Designing a minibinder against a Hungatella signaling protein

The target is a signaling protein from Hungatella, possibly a single domain of it.

Target sequence: MIKITNQANLKFQMMSDNLQVGILKCRIDEYLSIEEMNDGFVQLSGYTAEDMEHCFKNRLSACIYEEDLSVFQSLQAGIAQGKIYATAEYRITGKDTEIRWYRLLALTQFDDTGKPSSAIGIIFNIDDGCDYIQGYLIGKPVPPDQFKR

Starting minibinder: MEELTEEQLRRARVIIALAMAGEDVDDDDDPDDIFDPDNLGPRARDVYEAIEEDPYKPKQFEIFEQVWEFIQ

Computed backbone of the complex, before any changes:
Amino acid sequence: MIKITNQANLKFQMMSDNLQVGILKCRIDEYLSIEEMNDGFVQLSGYTAEDMEHCFKNRLSACIYEEDLSVFQSLQAGIAQGKIYATAEYRITGKDTEIRWYRLLALTQFDDTGKPSSAIGIIFNIDDGCDYIQGYLIGKPVPPDQFKR
Amino acid sequence: MEELTEEQLRRARVIIALAMAGEDVDDDDDPDDIFDPDNLGPRARDVYEAIEEDPYKPKQFEIFEQVWEFIQ
């Protein structure tokens, strides 16, 4: 197989081969209580739906690393006030006890009266630390900042 | 699962691009406007175009179908 040397092909191939996407459906409450999740979230966090129910009362906020809870709460407040979508980066303590950085996009769903009724969460692990501005890599999210690592 | 329409695939691709790029909404745009790829910021647009140009799309369709199932 001829190796792909094109920058665009390399970026996209990494995304296609390694993309793990956590997808959640949540109620818009202060916890963003999870109503539904895909296998991608299990692979990213290690928590099955049963774990979330029994250990965390289905509360996404319960998985958030303690020092990042205020970031999560700010995102939730925006969604509850009717922002169409919001993003945040924060840490989650996985089932294996490892603390990893995740990026969440929360997309607001509205009921028939125009009131926020649920949120769809799209979650990526961003621990690997590629600077998309400098190197432009596809398939691995860039950390929220490129502080001196 | 039902096969997604081209519009549904496009919207899911925009959502994935926004999530990967980390760009916030700057204003109170119409919800349909956020699904227009012409409204993407430069980082999200770069990701969106890379996804669209992928010659191997079966993996993308699985992700896009899951995104769309949850949005429905």
């Amino acid at each position: 197989m001829i190796k792909i040397t094109n920058q665009a092909n390399l970026k996209f191939q990494m995304m296609s081969d390694n993309l793990q996407v956590g997808i959640l459906k949540c109620r818009i409450d202060e916890y963003l209580s999870i109503e539904e999740m895909n296998d991608g979230f299990v692979q990213l966090s290690g928590y099955t739906a049963e774990d979330m129910e029994h250990c965390f009362k289905n509360r996404l906020s319960a998985c958030i690393y303690e020092e990042d809870l205020s970031v999560f709460q700010s995102l939730q407040a925006g969604i509850a006030q009717g922002k169409i979508y919001a993003t945040a980066e924060y840490r989650i303590t996985g089932k294996d006890t490892e603390i990893r950085w995740y990026r969440l996009l929360a997309l607001t769903q509205f009921d028939d009266t125009g009131k926020p009724s649920s949120a769809i969460g799209i979650i990526f692990n961003i621990d690997d630390g590629c600077d998309y501005i400098q190197g432009y890599l596809i398939g691995k999210p860039v950390p929220p900042d490129q502080f001196k690592r | 699962m039902e096969e997604l329409t081209e519009e549904q695939l496009r919207r899911a691709r925009v959502i994935i691009a926004l999530a990967m790029a980390g760009e916030d909404v700057d204003d109170d745009d119409d919800p349909d406007d956020i699904f227009d790829p012409d409204n993407l910021g430069p980082r999200a647009r770069d990701v969106y175009e890379a996804i669209e140009e992928d010659p191997y799309k079966p993996k993308q369709f699985e992700i896009f179908e899951q995104v769309w199932e949850f949005i429905q």

All structures and binding changes here are computed rather than measured, and reflect how a structure prediction model judges each variant's interface.

The first design makes the edit I71M, and the modelled interface improves. This position, near the end of the binder's fourth helix, rests against target L107 both before and after. The binder settles differently, bringing its I15 onto L107 and losing a hydrogen bond from its D24 to the backbone of target T87. Methionine is unbranched and flexible, so it may accommodate this hydrophobic patch more easily. This becomes the working design.

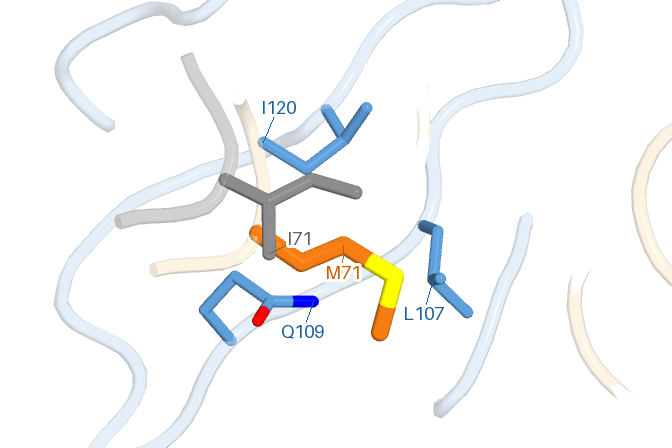
I71M beside target L107, Q109 and I120, with the old side chain gray, the new one orange and target residues blue. The close-ups each come from a single predicted structure, whose polar contacts are dashed; only those that persist from model to model count as bonds in the text.

V25P+I34L+V67I is predicted to boost binding. In the fourth helix, V67 only grazed target I23 and I122, whereas the larger isoleucine sits firmly against I122. Loop position 25 keeps its contact with target Y85, and position 34 in the second helix stays on I84 and Y85. The binder moves again, restoring the T87 backbone bond and bringing its M71 to target I120. Fuller hydrophobic packing is a plausible cause, though no edit is isolated. All three are kept.

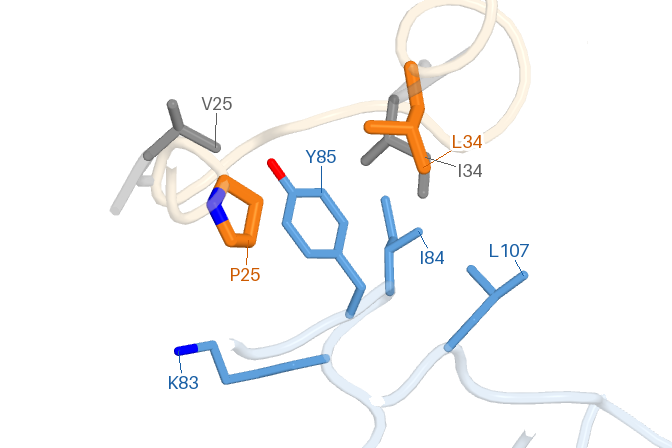
I34L and V25P with target K83, I84, Y85 and L107.

With M20R, the modelled interface deteriorates sharply. M20, in the first helix, lay against target M14, F124 and Y132 and hydrogen-bonded to R103 through the backbone. The variant cannot be placed reliably, so its contacts are unknown. A charge may be awkward among these hydrophobic neighbors, at least in this version of the binder. The edit is dropped.

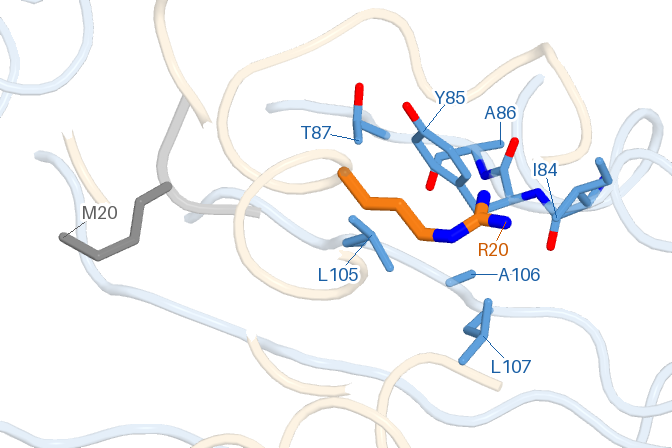
M20R, laid onto the earlier design's pose, with target I84, Y85, T87, L105 and L107.

K57N is predicted to bind better. Neither side chain at this loop position makes a consistent contact with the target, so any effect is probably indirect. Binder F35 now meets target Y85 and binder K59 hydrogen-bonds to the backbone of target D17, while binder I15 leaves L107. N57 joins the working design.

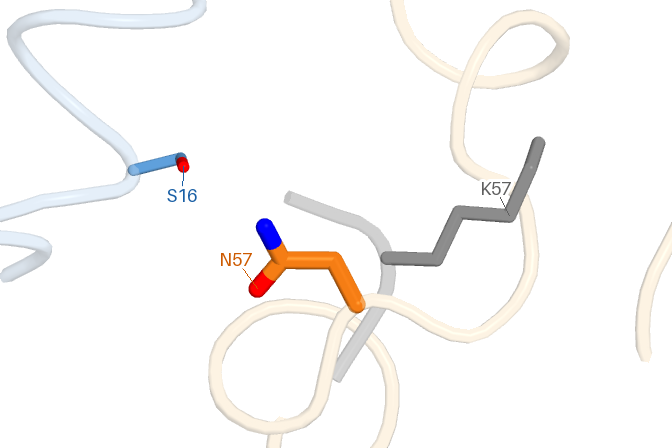
K57N near target S16.

M71F is predicted to diminish binding. The ring keeps methionine's contacts with target Q109 and I120 and adds L107, but binder F35 comes away from target I84 and Y85. A rigid, bulky side chain here may gain local contact at the expense of the fit elsewhere. M71 stays.

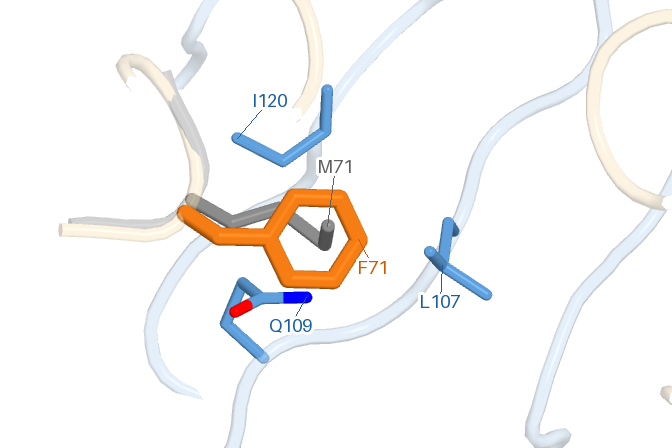
M71F with target L107, Q109 and I120.

For L18I+A21T+K59R+F61Y, predicted binding is improved. In the first helix, position 18 trades target Y85 for L105, and position 21 still only brushes R103. In the fourth helix, K59 engaged target D17, whereas arginine lies along S16 and L19 and hydrogen-bonds to the L19 backbone, a role suited to its long chain and polar tip. Position 61 has no lasting contact either way.

Elsewhere, binder I15 returns to L107 and binder A19 gains a backbone bond to R103. Binder D24 switches its hydrogen bonding from T87 to Y85, and binder E23 loses its backbone bond to Y85. The credit cannot be divided, and all four edits are carried forward.

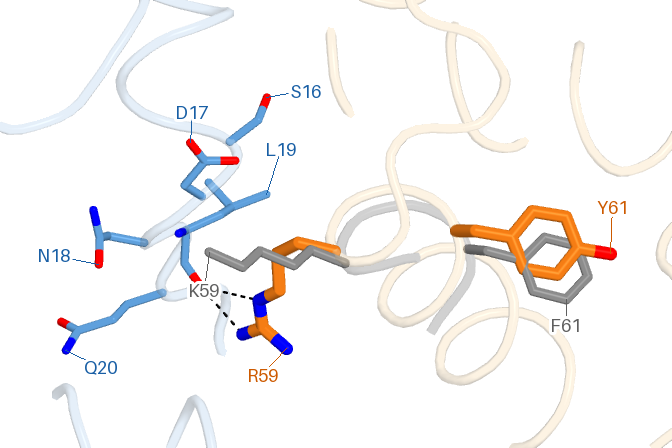
K59R and F61Y with target S16, D17, N18, L19 and Q20.

M20R+D26A+D46A leaves predicted binding essentially unchanged. R20 keeps the backbone bond to target R103 and the contact with F124, but gives up methionine's contacts with F12, M15 and I133. The two aspartates had little or no contact to lose. As the binder shifts, its I15 gains target I122 and its R59 loses L19. M20R alone was far more damaging, so its cost seems to depend on context, whether the removed negative charges or the edits adopted since. The working design stands.

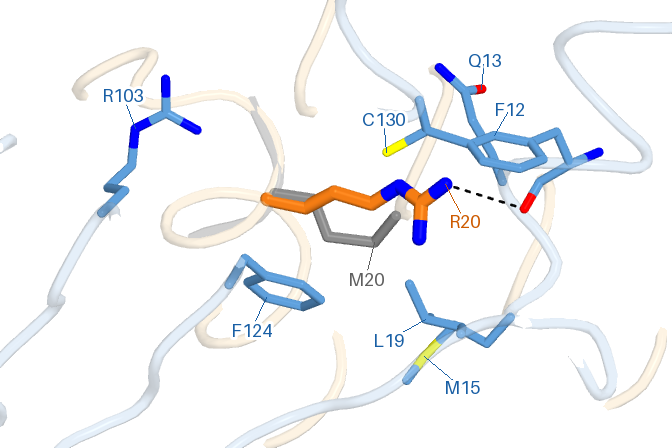
M20R with target F12, M15, R103 and F124.

T21K+P25D+P31F+I67Y is predicted to bind far worse. The model finds no dependable placement, leaving only the old contacts to reason from. T21 and P25 were marginal, but P31 in the second helix sat on target I84, and I67 on target I23 and I122. Aromatic rings may crowd those sites, although the new charges could also matter. None of these edits is kept.

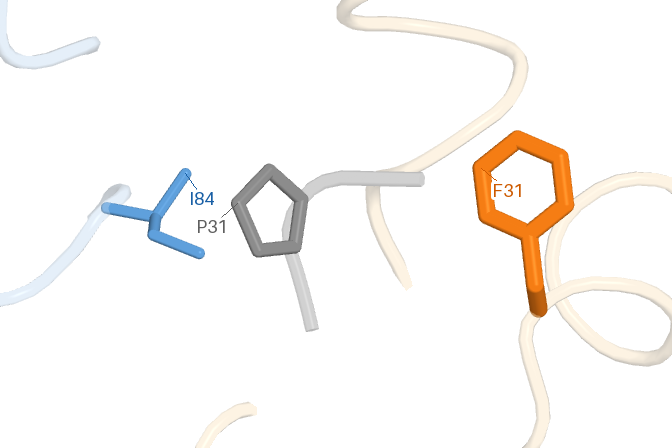
P31F, laid onto the earlier design's pose, beside target I84.

A19F reduces predicted binding greatly. This first-helix alanine nestled against target L105, I122 and F124, with a backbone bond to R103. Phenylalanine touches the same hydrophobic residues and I123, but the bond disappears and the binder is displaced. Its I16 and M20 leave F124 and its R59 leaves L19, despite gains for its I18 and F70. The likely reading is that a small side chain lets the helix approach closely, while a ring props it away. A19 is retained.

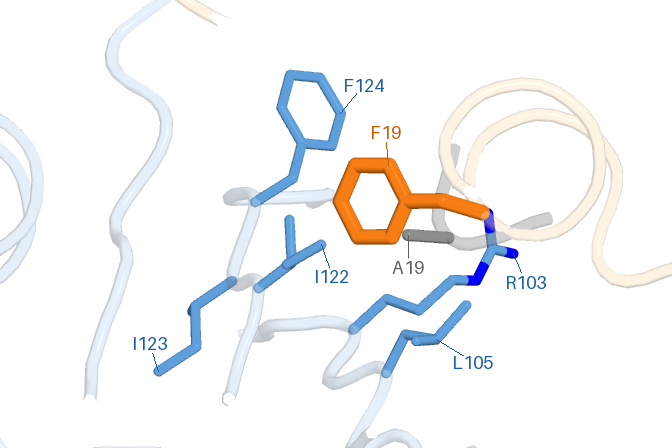
A19F with target R103, L105, I122, I123 and F124.

The modelled interface deteriorates severely with M20L+L34V+R59M+F70W. L20 holds target F12, F124 and the R103 bond but no longer reaches M15 or I133. M59, lacking arginine's polar tip, loses target S16 and L19. V34 and W70 keep their predecessors' partners, yet the binder repositions, its A19 losing target I122 and its Q66 losing a hydrogen bond to N38. Several losses may be adding up, and the design is discarded.

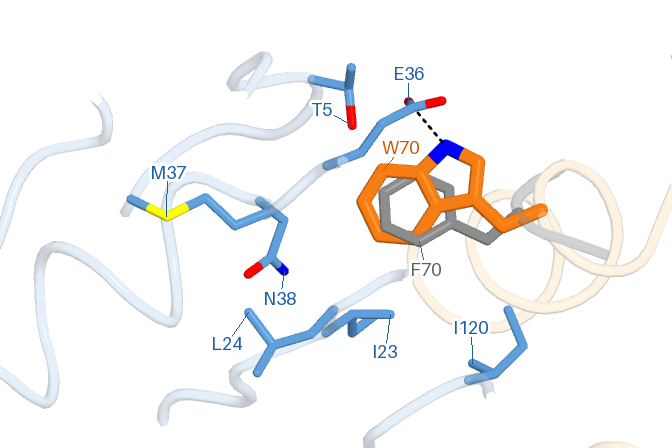
F70W, with the old binder laid onto the new pose, near target I23, L24, E36, M37, N38 and I120.

R59E+Q60H+F70W is predicted to diminish binding. Glutamate loses arginine's contacts, and its charge might be unwelcome near target D17. Next along the helix, position 60 moves from target F12 and S16 to L19. Tryptophan covers the same target residues as F70, namely I23 to K25 and E36 to N38, so its extra bulk finds no new partner. The binder also shifts, taking its F35 off L107. These edits are set aside.

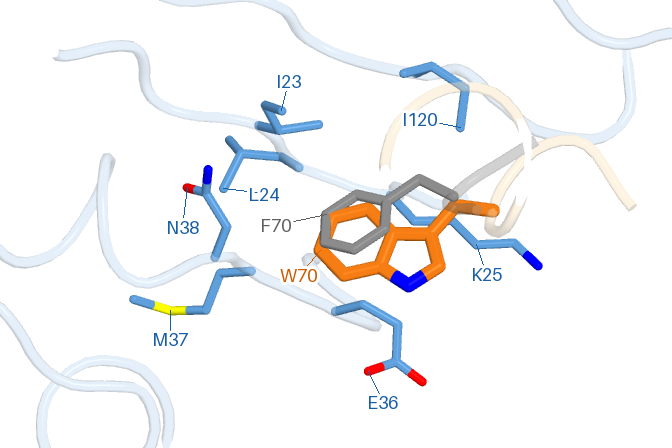
F70W with target I23 to K25, E36 to N38 and I120.

Predicted binding falls with I15V+I16L+L34F+R43H. The shorter V15 only skims target L107, which isoleucine contacted fully, while L16 stays on F124. F34 adds L107 to its contacts with I84 and Y85, and H43 in the third helix gains a hydrogen bond to target Q7. Looser packing at position 15 may contribute, but with so many gains the contacts do not clearly explain the result. The working design remains as it was.

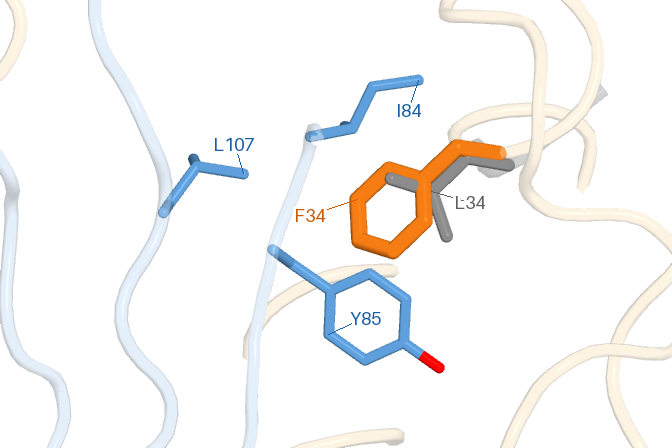
L34F with target I84, Y85 and L107.

E53S+R59L+F70Y is also predicted to bind worse. Serine in the third helix loses glutamate's hydrogen bond to target N9, and L59 loses target S16 and L19. Y70 keeps most of phenylalanine's packing and adds backbone-mediated hydrogen bonds with target K25, M37 and N38. Those bonds may fail to offset the losses, though tyrosine's own effect is unknown. Nothing is carried forward.

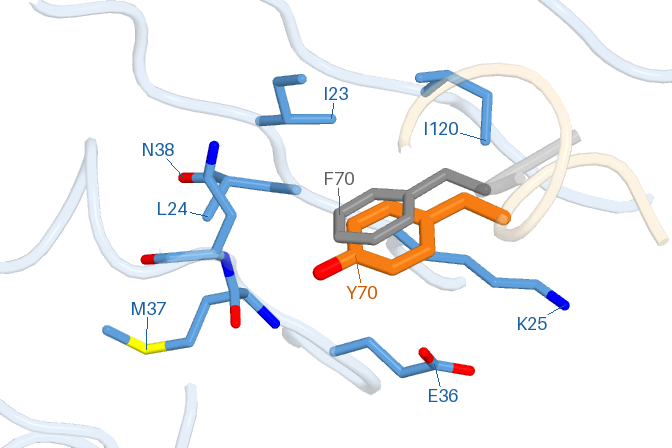
F70Y with target I23 to K25, E36 to N38 and I120.

With D24P, predicted binding is about the same. Proline cannot make this loop aspartate's hydrogen bond to target Y85 and only brushes that residue, and binder I15 slips off L107. The bond therefore appears dispensable, but with nothing gained, D24 stays.

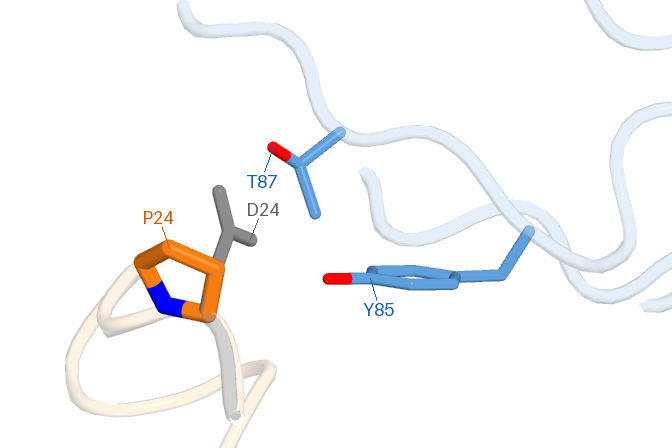
D24P with target Y85 and T87.

D30Q+L34S+D46E+R59S makes the modelled interface deteriorate. Q30, at a formerly marginal loop position, contacts target K83 and I84 and hydrogen-bonds to the backbone of I84 and Y85. However, the small, polar S34 abandons I84 and Y85, and binder P31 leaves I84 as the binder shifts, although binder F35 moves in. S59 bonds to the backbone of target S16 but does not reach L19, and E46 has no stable partner. The losses at 34 and 59 are plausible causes, and the edits are dropped.

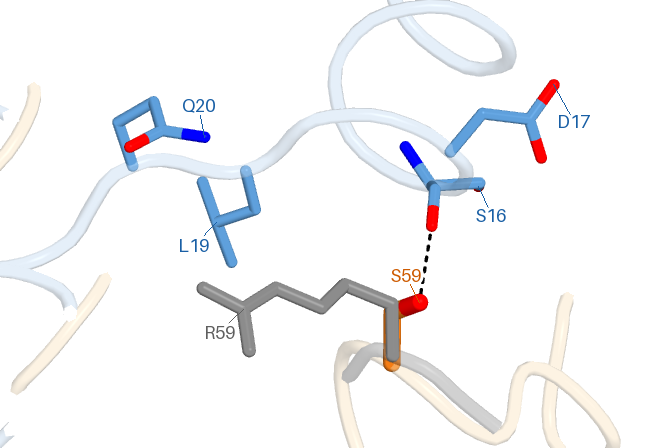
R59S with target S16, D17, L19 and Q20.

For I15M+G22K+D24N+V47E, predicted binding is reduced. M15 spreads from target L107 to L105 and I122, K22 forms a salt bridge with target E89, and N24 bonds to T87 instead of Y85. In the third helix, though, E47 trades valine's contact with target F12 for A8. Binder L34, R59 and Q66 also lose target I84, L19 and I23, respectively. The new polar contacts may not repay this lost packing, and the design is not adopted.

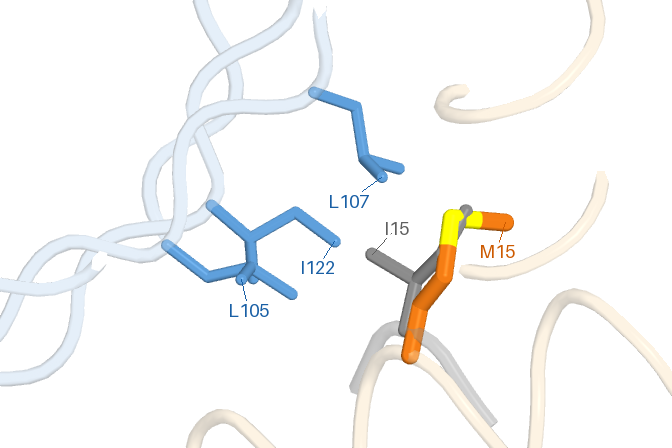
I15M with target L105, L107 and I122.

D29L+E49D+A50R+M71L is predicted to bind worse. Positions 29 and 49 have little or no contact before or after. A50 in the third helix fitted against target N9 and F12, whereas the long, charged arginine merely grazes I4. L71 keeps target I120 but loses L107, as does binder F35. Weaker packing at either site could be responsible, and these edits are left out.

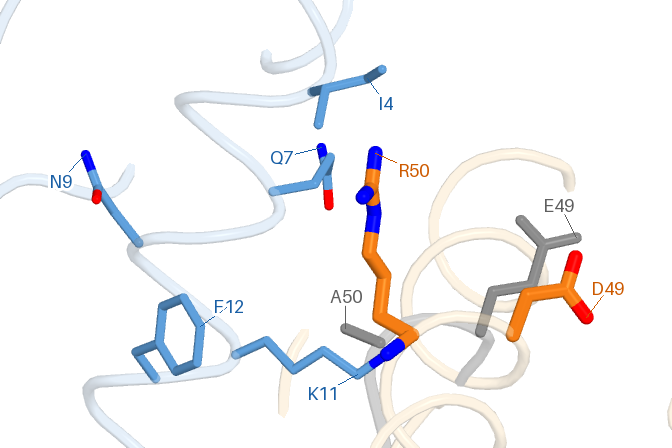
A50R and E49D with target I4, Q7, N9, K11 and F12.

The best design overall is the sixth, which carries L18I+A21T+V25P+I34L+K57N+K59R+F61Y+V67I+I71M. It is predicted to bind far better than the start, and its interface is modelled with confidence.

Final minibinder: MEELTEEQLRRARVIIAIAMTGEDPDDDDDPDDLFDPDNLGPRARDVYEAIEEDPYNPRQYEIFEQIWEFMQ

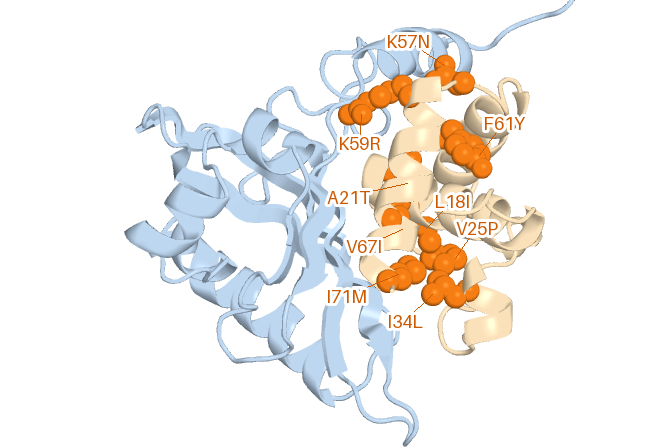
The final complex, with the target pale blue, the binder pale orange and side chains that differ from the start as orange spheres.

The predictions favor closely fitted hydrophobic side chains on the target's strands. Binder A19 should stay small against target L105, I122 and F124, flanked by aliphatic I15, I16 and I18. Flexible methionine is favored at 71, against target L107 and I120. The best model also has binder I67 on target I23 and I122, F70 across I23 to K25 and E36 to N38, and P31 and L34 on I84, with L34 reaching Y85. Target F12 is covered by the binder's nonpolar M20, V47, A50 and I51.

Among polar residues, the predictions favor asparagine in the loop at 57 and suggest keeping R59 against target S16 and L19. Every design replacing that arginine is predicted to bind worse, though each has other edits too. The clearest things to avoid are phenylalanine at 19 or 71 and, depending on context, arginine at 20. With less certainty, the predictions also discourage aromatic rings at 31 and 67, tryptophan at 70, serine at 34 and charges at 47 and 50. Added hydrogen bonds and salt bridges bring no predicted gain in the designs that also give up these fitted contacts.